Biochemist: What is the starting design, and how does it sit?

The target, a DUF4345 domain-containing protein from Actinomycetes: MRASTVARLQGVFNIVGGLWPLVHMRSFESVLGPKTDRWLVYTVAGLMVSIGGSQLSAASQETTARHARFVGAGAASTFAAIDVIYVMRRRISRMYLLDALMEAGWLAAWAVSARRSIR

The starting nanobody, numbered sequentially along its chain: QVQLQESGGGSVQAGGSLKLSCAASGRTPSIFRFGWFRQAPGQDREFVATIISIFDTDYADSVKGRFTISRDNAKNTGYLQMNSLKPEDTAVYYCAADRGGDYGSPDDFAYWGQGTQVTVSS

Modelled complex:
């Protein structure tokens, strides 16, 4: 998979995910569980939209799309780790394991993209 | 502190339906999960159902397909819709709740109601 493709697809994923609680927090909480600190949810959501926007901007060329790898892999690894740790600690809903799976998918996509670049 | 008040119990003929409610009150701002347990005379307390969100629920095998757990986050209230009731469902039903992260076991809850009697006649 080309870096531009990964950057574009993950960028859309991050934007959609971030917009959800920004547009309709109540449905977000209905699916993923009640949130004590909504302001933190809004903060993370805004950052996800920013990261996704940056990735879409970088996706126009393969060279610039490779620069999106660091922020894309960093965001994906952060979400995957938090999802697993806090589901295991019974602090967030098991529904977050679906996100963890998707985030692992992004890490795999970046890894495949990186191997093609080296060759 | 969280205080739980059950309501909706009573007597019904076999095959009937009841809806239990559990209103949470106190100084705690939100409830992470609700649970329902039941205890028949002479038996140990039995897990019935738990809910975190509309897609994160668990049910005892004996009630799957007949009971539905739900919640209204704006009202801090949990519900148990009991359909196709059988005489074996006769018990005192207890509401349980926690704020999350308080327990290692899915069946351990911090807060408990006083119970409401459900009686199903044949």
């Amino acid at each position: 998979m080309r870096a531009s493709t990964v950057a574009r697809l993950q960028g859309v994923f991050n934007i959609v995910g971030g917009l959800w609680p920004l547009v309709h927090m109540r449905s977000f909480e209905s699916v993923l569980g009640p949130k004590t600190d909504r302001w933190l949810v809004y903060t993370v959501a805004g950052l996800m939209v920013s990261i996704g926007g940056s990735q879409l901007s970088a996706a126009s060329q393969e060279t610039t799309a490779r620069h999106a790898r660091f922020v894309g892999a960093g965001a994906a690894s952060t979400f995957a780790a938090i999802d697993v740790i806090y589901v295991m600690r019974r602090r967030i809903s098991r529904m977050y394991l679906l996100d963890a799976l998707m985030e692992a998918g992004w890490l795999a996509a970046w890894a495949v993209s990186a191997r093609r670049s080296i060759r | 502190q969280v205080q739980l008040q059950e309501s909706g119990g009573g007597s019904v003929q076999a095959g009937g339906s009841l809806k239990l409610s559990c209103a949470a009150s106190g100084r705690t701002p939100s409830i992470f999960r609700f649970g329902w347990f039941r205890q028949a005379p002479g038996q140990d307390r039995e897990f019935v159902a738990t809910i975190i969100s509309i897609f994160d629920t668990d049910y005892a095998d004996s009630v799957k397909g007949r009971f539905t757990i739900s919640r209204d986050n704006a009202k801090n209230t949990g519900y148990l819709q009991m359909n196709s009731l059988k005489p074996e469902d006769t018990a005192v039903y207890y509401c349980a709740a926690d704020r999350g992260g308080d327990y290692g076991s899915p069946d351990d809850f911090a807060y408990w109601g006083q119970g409401t009697q459900v009686t199903v006649s044949s």

Structural biologist: All structures and binding effects here are computed, not measured. The binder meets two target stretches, Ser30 to Pro34 and Arg90 to Met95. Its CDR2 loop spans both, CDR1 and CDR3 lie against the second, and framework Arg71 rests on target Pro34.

Biochemist: The first trial puts aspartate in place of binder Phe32, which lies in CDR1 against target Arg90, Arg91 and Ile92. True or false: it outperforms the incumbent, our best design so far.

Structural biologist: False; it is predicted to underperform badly. No reliable pose emerges. Despite the nearby arginines, a negative charge apparently cannot replace the ring's packing.

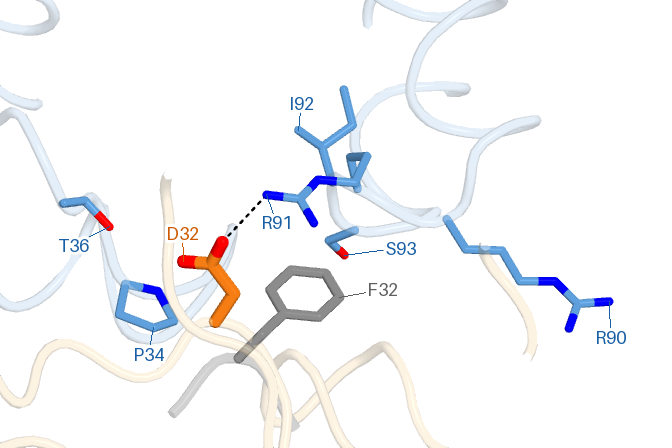
Aspartate (orange) in place of binder Phe32 (gray), with target residues including Arg90, Arg91 and Ile92 in blue. Here and below, any dashes link polar atoms that lie close in one sampled model; some don't hold up in repeat predictions, and the text doesn't count them.

Biochemist: Binder Asp58, in CDR2, forms a salt bridge with target Arg94. How does asparagine in its place compare?

Structural biologist: Its predicted affinity falls short. Asparagine only grazes Arg94, suggesting that similar shape is insufficient without the charge.

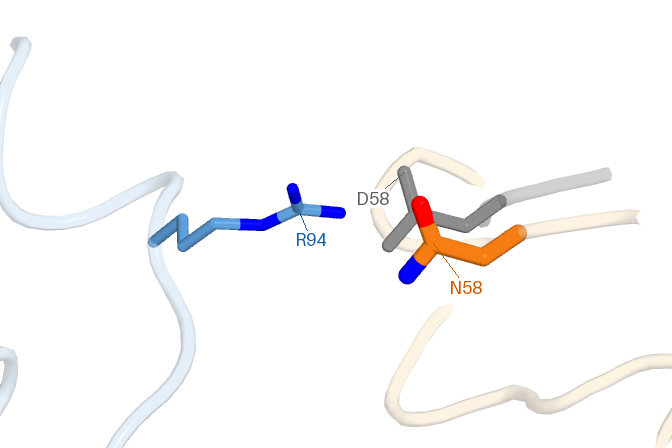
Asparagine in place of binder Asp58, with target Arg94.

Biochemist: Binder Asp56, in CDR2, hydrogen-bonds to target Ser93 and the Arg94 backbone, and also packs and pairs charges with Arg94. Claim: threonine in its place binds about equally.

Structural biologist: False; modelled binding is far worse, with no dependable pose. Neutral, branched threonine probably cannot sustain that network.

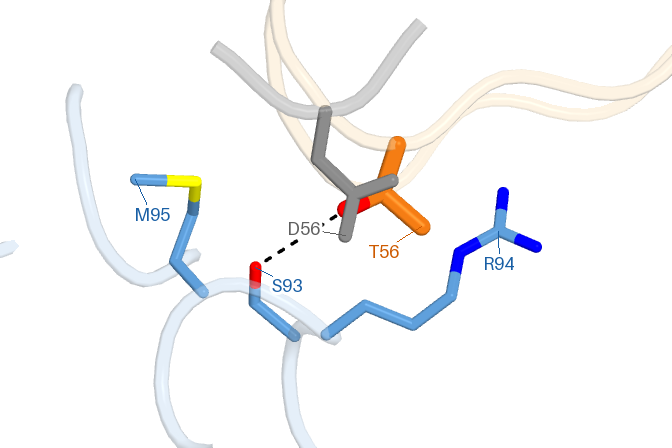
Threonine in place of binder Asp56, with target Ser93, Arg94 and Met95.

Biochemist: Glutamate in place of binder Asp56 keeps the charge facing target Arg94. What is the expected effect?

Structural biologist: It is expected to diminish binding sharply. Again the pose is uncertain, but the network seems to need aspartate's exact reach.

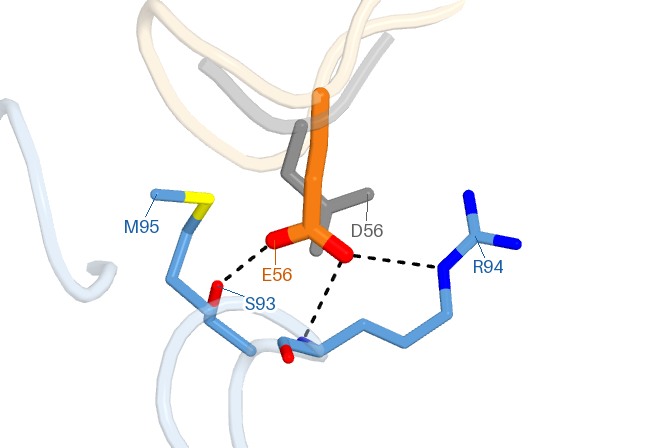
Glutamate in place of binder Asp56, with target Ser93, Arg94 and Met95.

Biochemist: Binder Ser53, in CDR2, touches target Val31 and hydrogen-bonds to its backbone. Does alanine in its place keep, gain or lose binding?

Structural biologist: It is predicted to gain, and becomes the incumbent. Alanine lightly brushes target Ser30 through Gly33 and Ser93, while binder Phe55 loses its Val31 contact. These contacts don't explain the gain; perhaps the spot suits a smaller, nonpolar group.

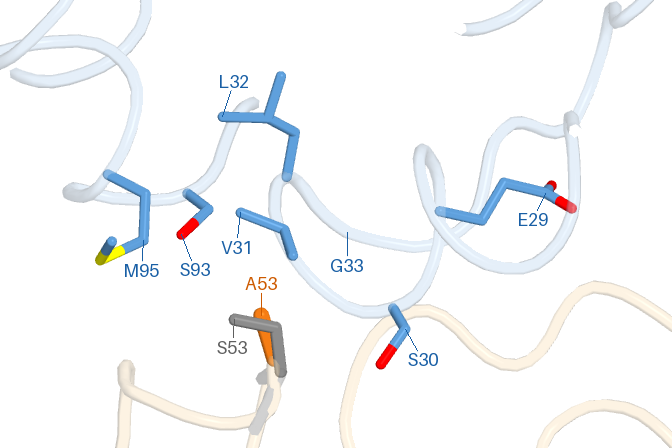
Alanine in place of binder Ser53, with target Ser30 through Gly33 and Ser93.

Biochemist: Binder Asp102, in CDR3, has no lasting target contact. True or false: threonine in its place outperforms the incumbent.

Structural biologist: False; the prediction is roughly a tie, so aspartate stays. Threonine finds no steady partner either, which probably explains the indifference.

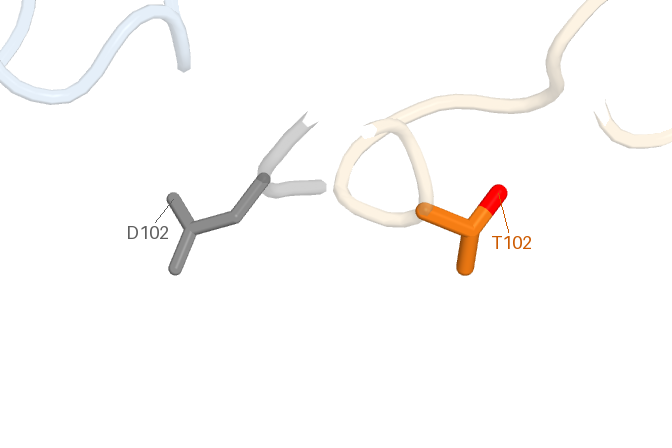
Threonine in place of binder Asp102, with the old binder overlaid on the new pose and no target residue close enough to draw.

Biochemist: Binder Tyr103, in CDR3, leans on target Arg90. How does tryptophan in its place compare?

Structural biologist: It closely matches the incumbent's predicted affinity and isn't kept. The larger ring reaches target Arg89 as well as Arg90, apparently to little benefit.

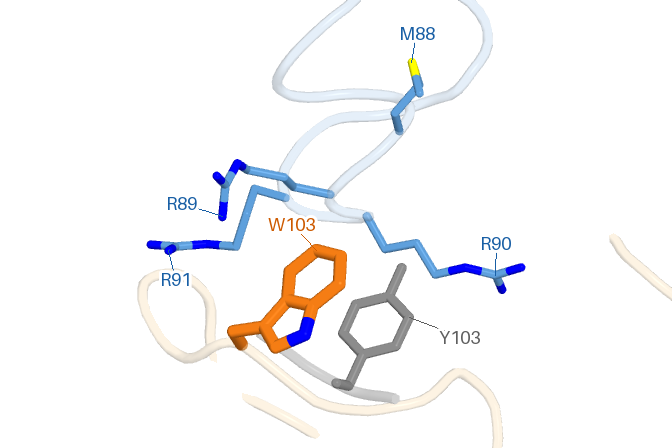
Tryptophan in place of binder Tyr103, with target Arg89 and Arg90 and the old binder overlaid on the new pose.

Biochemist: Binder Ile52, in CDR2, sits against target Ser93. Claim: serine in its place binds about equally.

Structural biologist: False; computed binding is far worse, and no convincing pose appears. Small, polar serine presumably removes hydrophobic bulk that supports the interface.

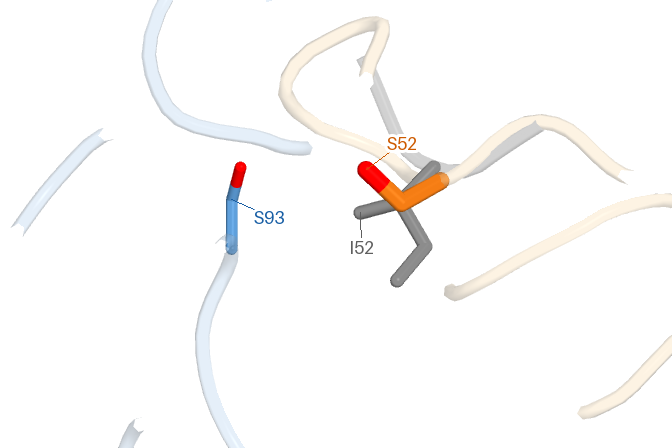
Serine in place of binder Ile52, overlaid on the earlier design's pose, with target Ser93.

Biochemist: Binder Ile54, in CDR2, contacts target Val31 and shares a backbone hydrogen bond with target Ser30. What should leucine in its place do?

Structural biologist: It is expected to diminish binding greatly. Without a trustworthy pose, I can only infer that isoleucine's branching near the backbone matters for fit or loop shape.

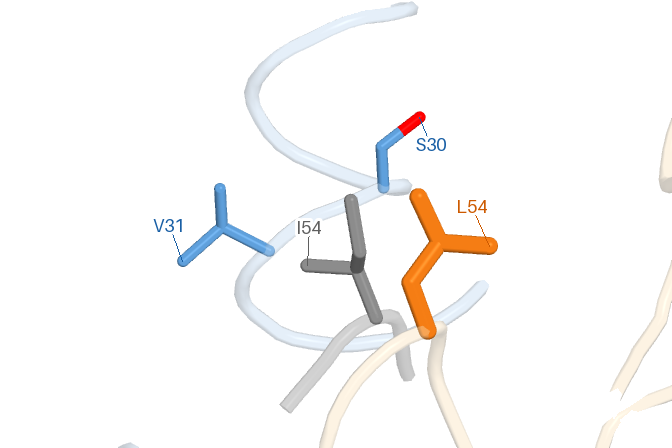
Leucine in place of binder Ile54, with target Ser30 and Val31.

Biochemist: With alanine in place of binder Ile52, the neighbor of target Ser93, is binding kept, gained or lost?

Structural biologist: The prediction is a loss. Alanine just skims target Gly33 and Pro34. Binder Asn73 picks up target Pro34, and binder Tyr103 target Arg89, but these seemingly cannot offset the missing bulk.

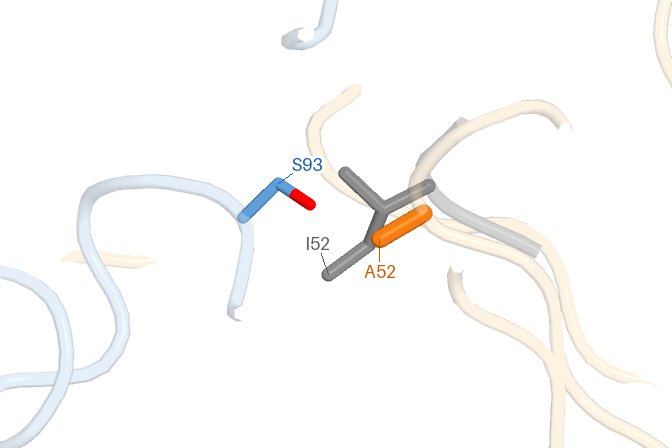
Alanine in place of binder Ile52, with target Ser93.

Biochemist: True or false: lysine in place of binder Tyr103, which rests on target Arg90, outperforms the incumbent.

Structural biologist: False; they are predicted to be about level, so tyrosine stays. A backbone hydrogen bond to Arg90 appears at Lys103 and disappears at binder Gly104, plausibly an even trade.

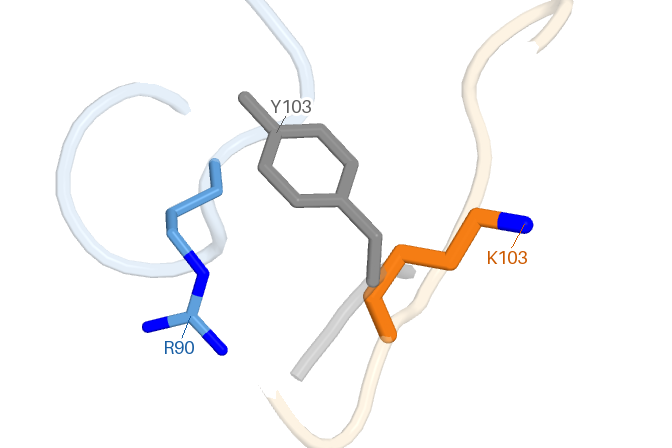
Lysine in place of binder Tyr103, with target Arg90.

Biochemist: How does glycine in place of binder Asp58, the salt-bridge partner of target Arg94, compare?

Structural biologist: It falls short in modelled affinity. Glycine makes no stable target contact. As with asparagine, losing the charge pair is the likely cost.

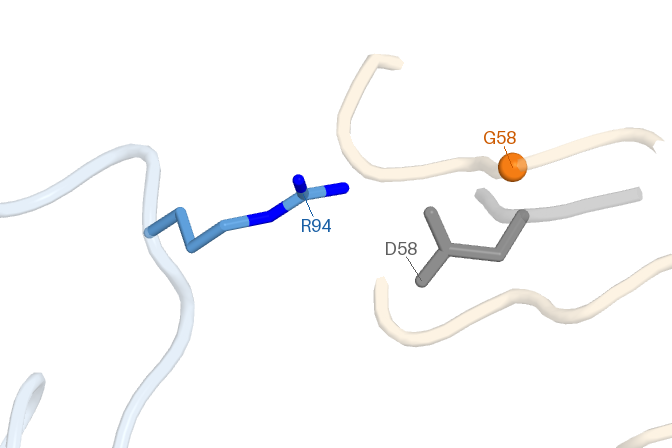
Glycine in place of binder Asp58, with target Arg94.

Biochemist: The binder's own Ser30, in CDR1, grazes target Pro34, Lys35 and Thr36. Claim: glutamate in its place binds about equally.

Structural biologist: True, as predicted, and the swap isn't kept. Glutamate lies near the similarly charged target Glu29, but any repulsion appears to cost little.

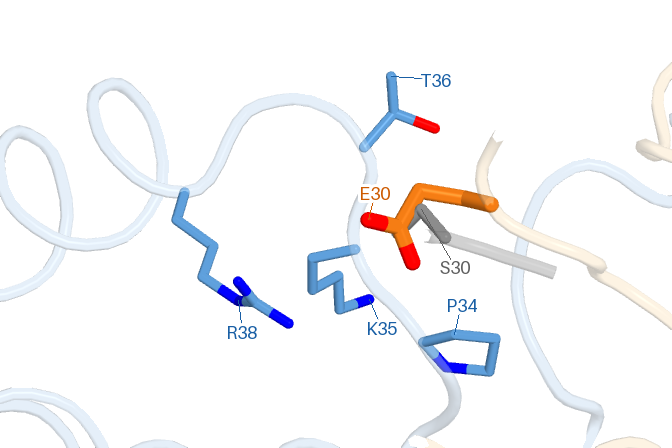
Glutamate in place of binder Ser30, with target Pro34, Lys35, Thr36 and Arg38.

Biochemist: In the incumbent, binder Phe32 contacts target Arg91 and Ile92. What is the effect of isoleucine in its place?

Structural biologist: It is expected to weaken binding severely. Isoleucine meets target Pro34 instead. Binder Asp56 gains packing against target Ser93, but binder Gly104 loses its hydrogen bond to target Arg90. Hydrophobicity alone seems a poor substitute for the ring.

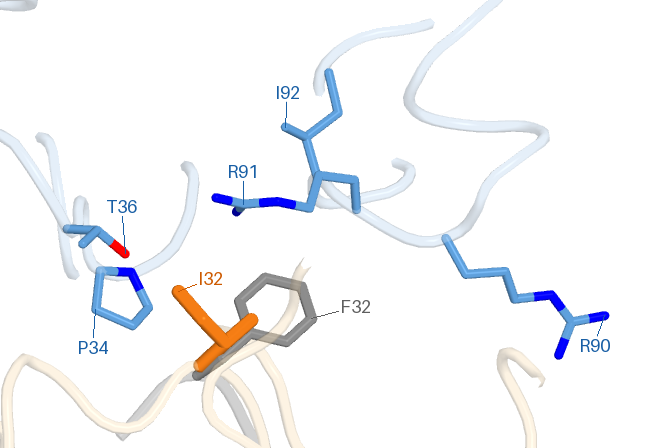
Isoleucine in place of binder Phe32, with target Pro34 and Arg90 through Ile92.

Biochemist: Take tyrosine in place of binder Ser30, with its faint touch on target Pro34 through Thr36. Keep, gain or lose?

Structural biologist: A predicted gain, so it joins Ala53 in the incumbent. Tyrosine lies against all three residues and hydrogen-bonds to the Pro34 backbone, probably filling space serine cannot reach. Binder Gly101 also gains a backbone hydrogen bond with target Arg90 as binder Gly104 loses one.

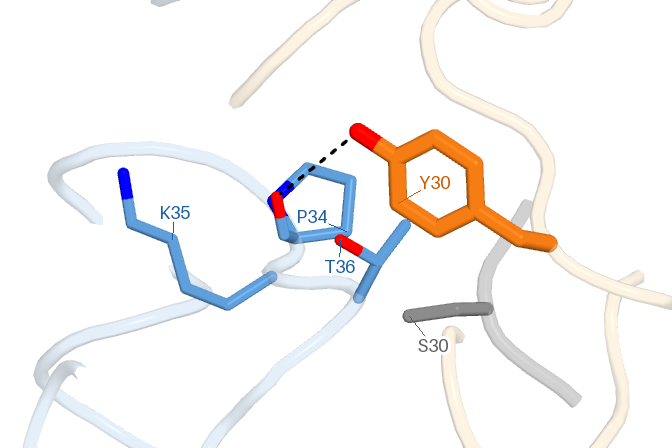
Tyrosine in place of binder Ser30, with target Pro34, Lys35 and Thr36.

Biochemist: True or false: phenylalanine in place of binder Ile52, against target Ser93, outperforms this incumbent.

Structural biologist: False; it is predicted to bind far worse. The ring contacts target Gly33, Pro34, Ile92 and Ser93, and binder Tyr103 reaches target Arg91. However, binder Phe32 loses its hold on target Arg90 through Ile92, suggesting that one ring crowds out the other.

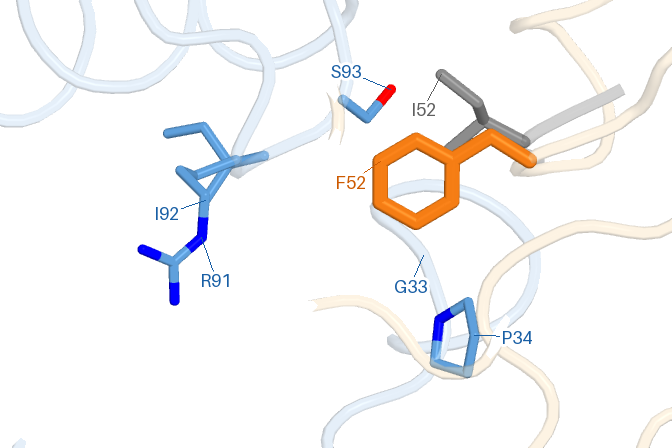
Phenylalanine in place of binder Ile52, with target Gly33, Pro34 and Arg91 through Ser93.

Biochemist: Binder Ala53 brushes target Ser30 through Gly33 and Ser93. How does threonine in its place compare?

Structural biologist: Its computed affinity falls far short. Yet threonine contacts target Val31 and Leu32 and restores the hydrogen bond to Val31's backbone. Binder Phe55 regains Val31, and binder Tyr103 adds a backbone hydrogen bond to target Arg90. Those additions don't explain the loss, though alanine beating both serine and threonine suggests tight space or a cost to burying a hydroxyl.

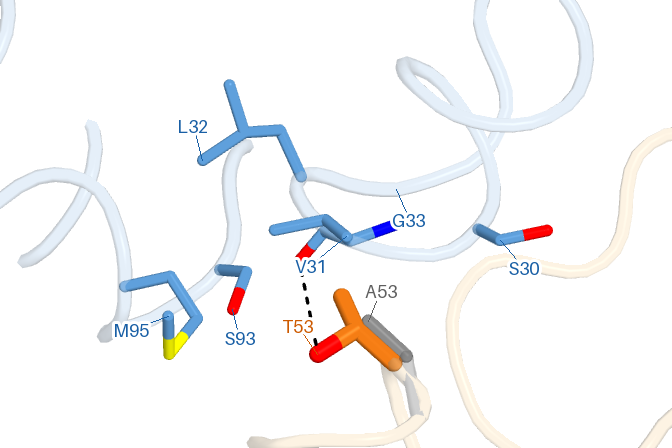
Threonine in place of binder Ala53, with target Val31, Leu32 and Ser93.

Biochemist: Claim: serine in place of binder Phe32, which covers target Arg90 through Ile92, binds about equally.

Structural biologist: False; predicted binding is far worse. Serine scarcely reaches target Pro34. Binder Asp102 and Tyr103 settle against target Arg91 and Arg90 respectively, while binder Gly101 loses its backbone bond. Again, the missing ring is the likely cause.

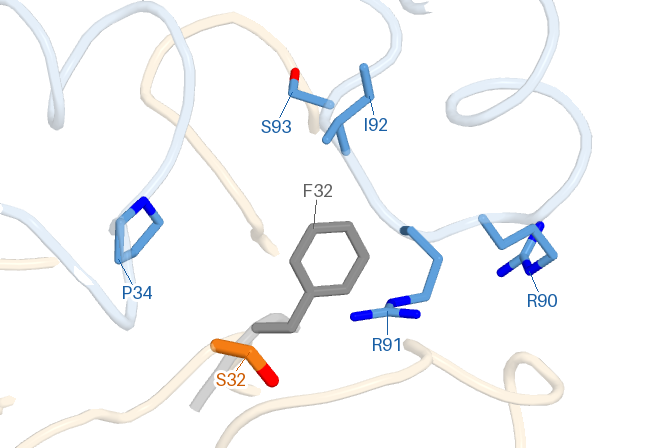
Serine in place of binder Phe32, with target Pro34 and Arg90 through Ser93.

Biochemist: Which design is best overall?

Structural biologist: The one with alanine in place of binder Ser53 and tyrosine in place of binder Ser30. It is predicted to bind far better than the start, with a confidently modelled interface.

Its sequence: QVQLQESGGGSVQAGGSLKLSCAASGRTPYIFRFGWFRQAPGQDREFVATIIAIFDTDYADSVKGRFTISRDNAKNTGYLQMNSLKPEDTAVYYCAADRGGDYGSPDDFAYWGQGTQVTVSS

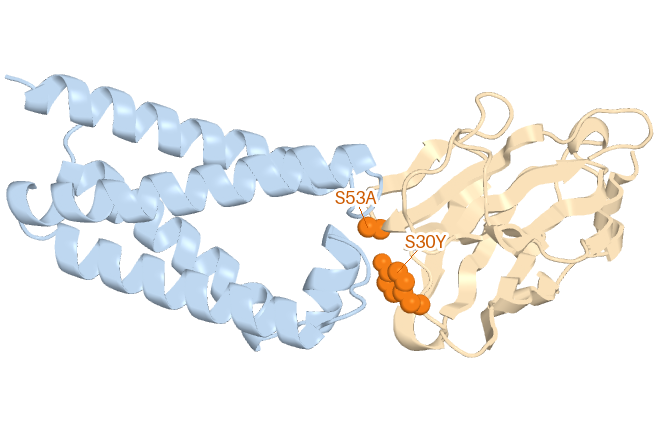
The final complex, with the target pale blue, the binder pale orange, and binder Tyr30 and Ala53 side chains as orange spheres.

Biochemist: So what does this target want from a binder?

Structural biologist: The predictions favor two aromatic rings in the binder's CDR1: Tyr30 along target Pro34 through Thr36, and Phe32 against target Arg90 through Ile92. In CDR2, they favor isoleucines at 52 and 54 flanking a small, nonpolar Ala53, with Asp56 and Asp58 presenting negative charges to target Arg94. Binder positions 102 and 103 tolerate the swaps tried without benefiting.

On the binder, they argue against removing the ring at 32, shrinking or enlarging Ile52, putting a hydroxyl at 53, or neutralizing either CDR2 aspartate. Even conservative swaps, leucine at 54 and glutamate at 56, sharply reduce predicted binding, so precise fit appears to matter more than chemical resemblance or extra contacts.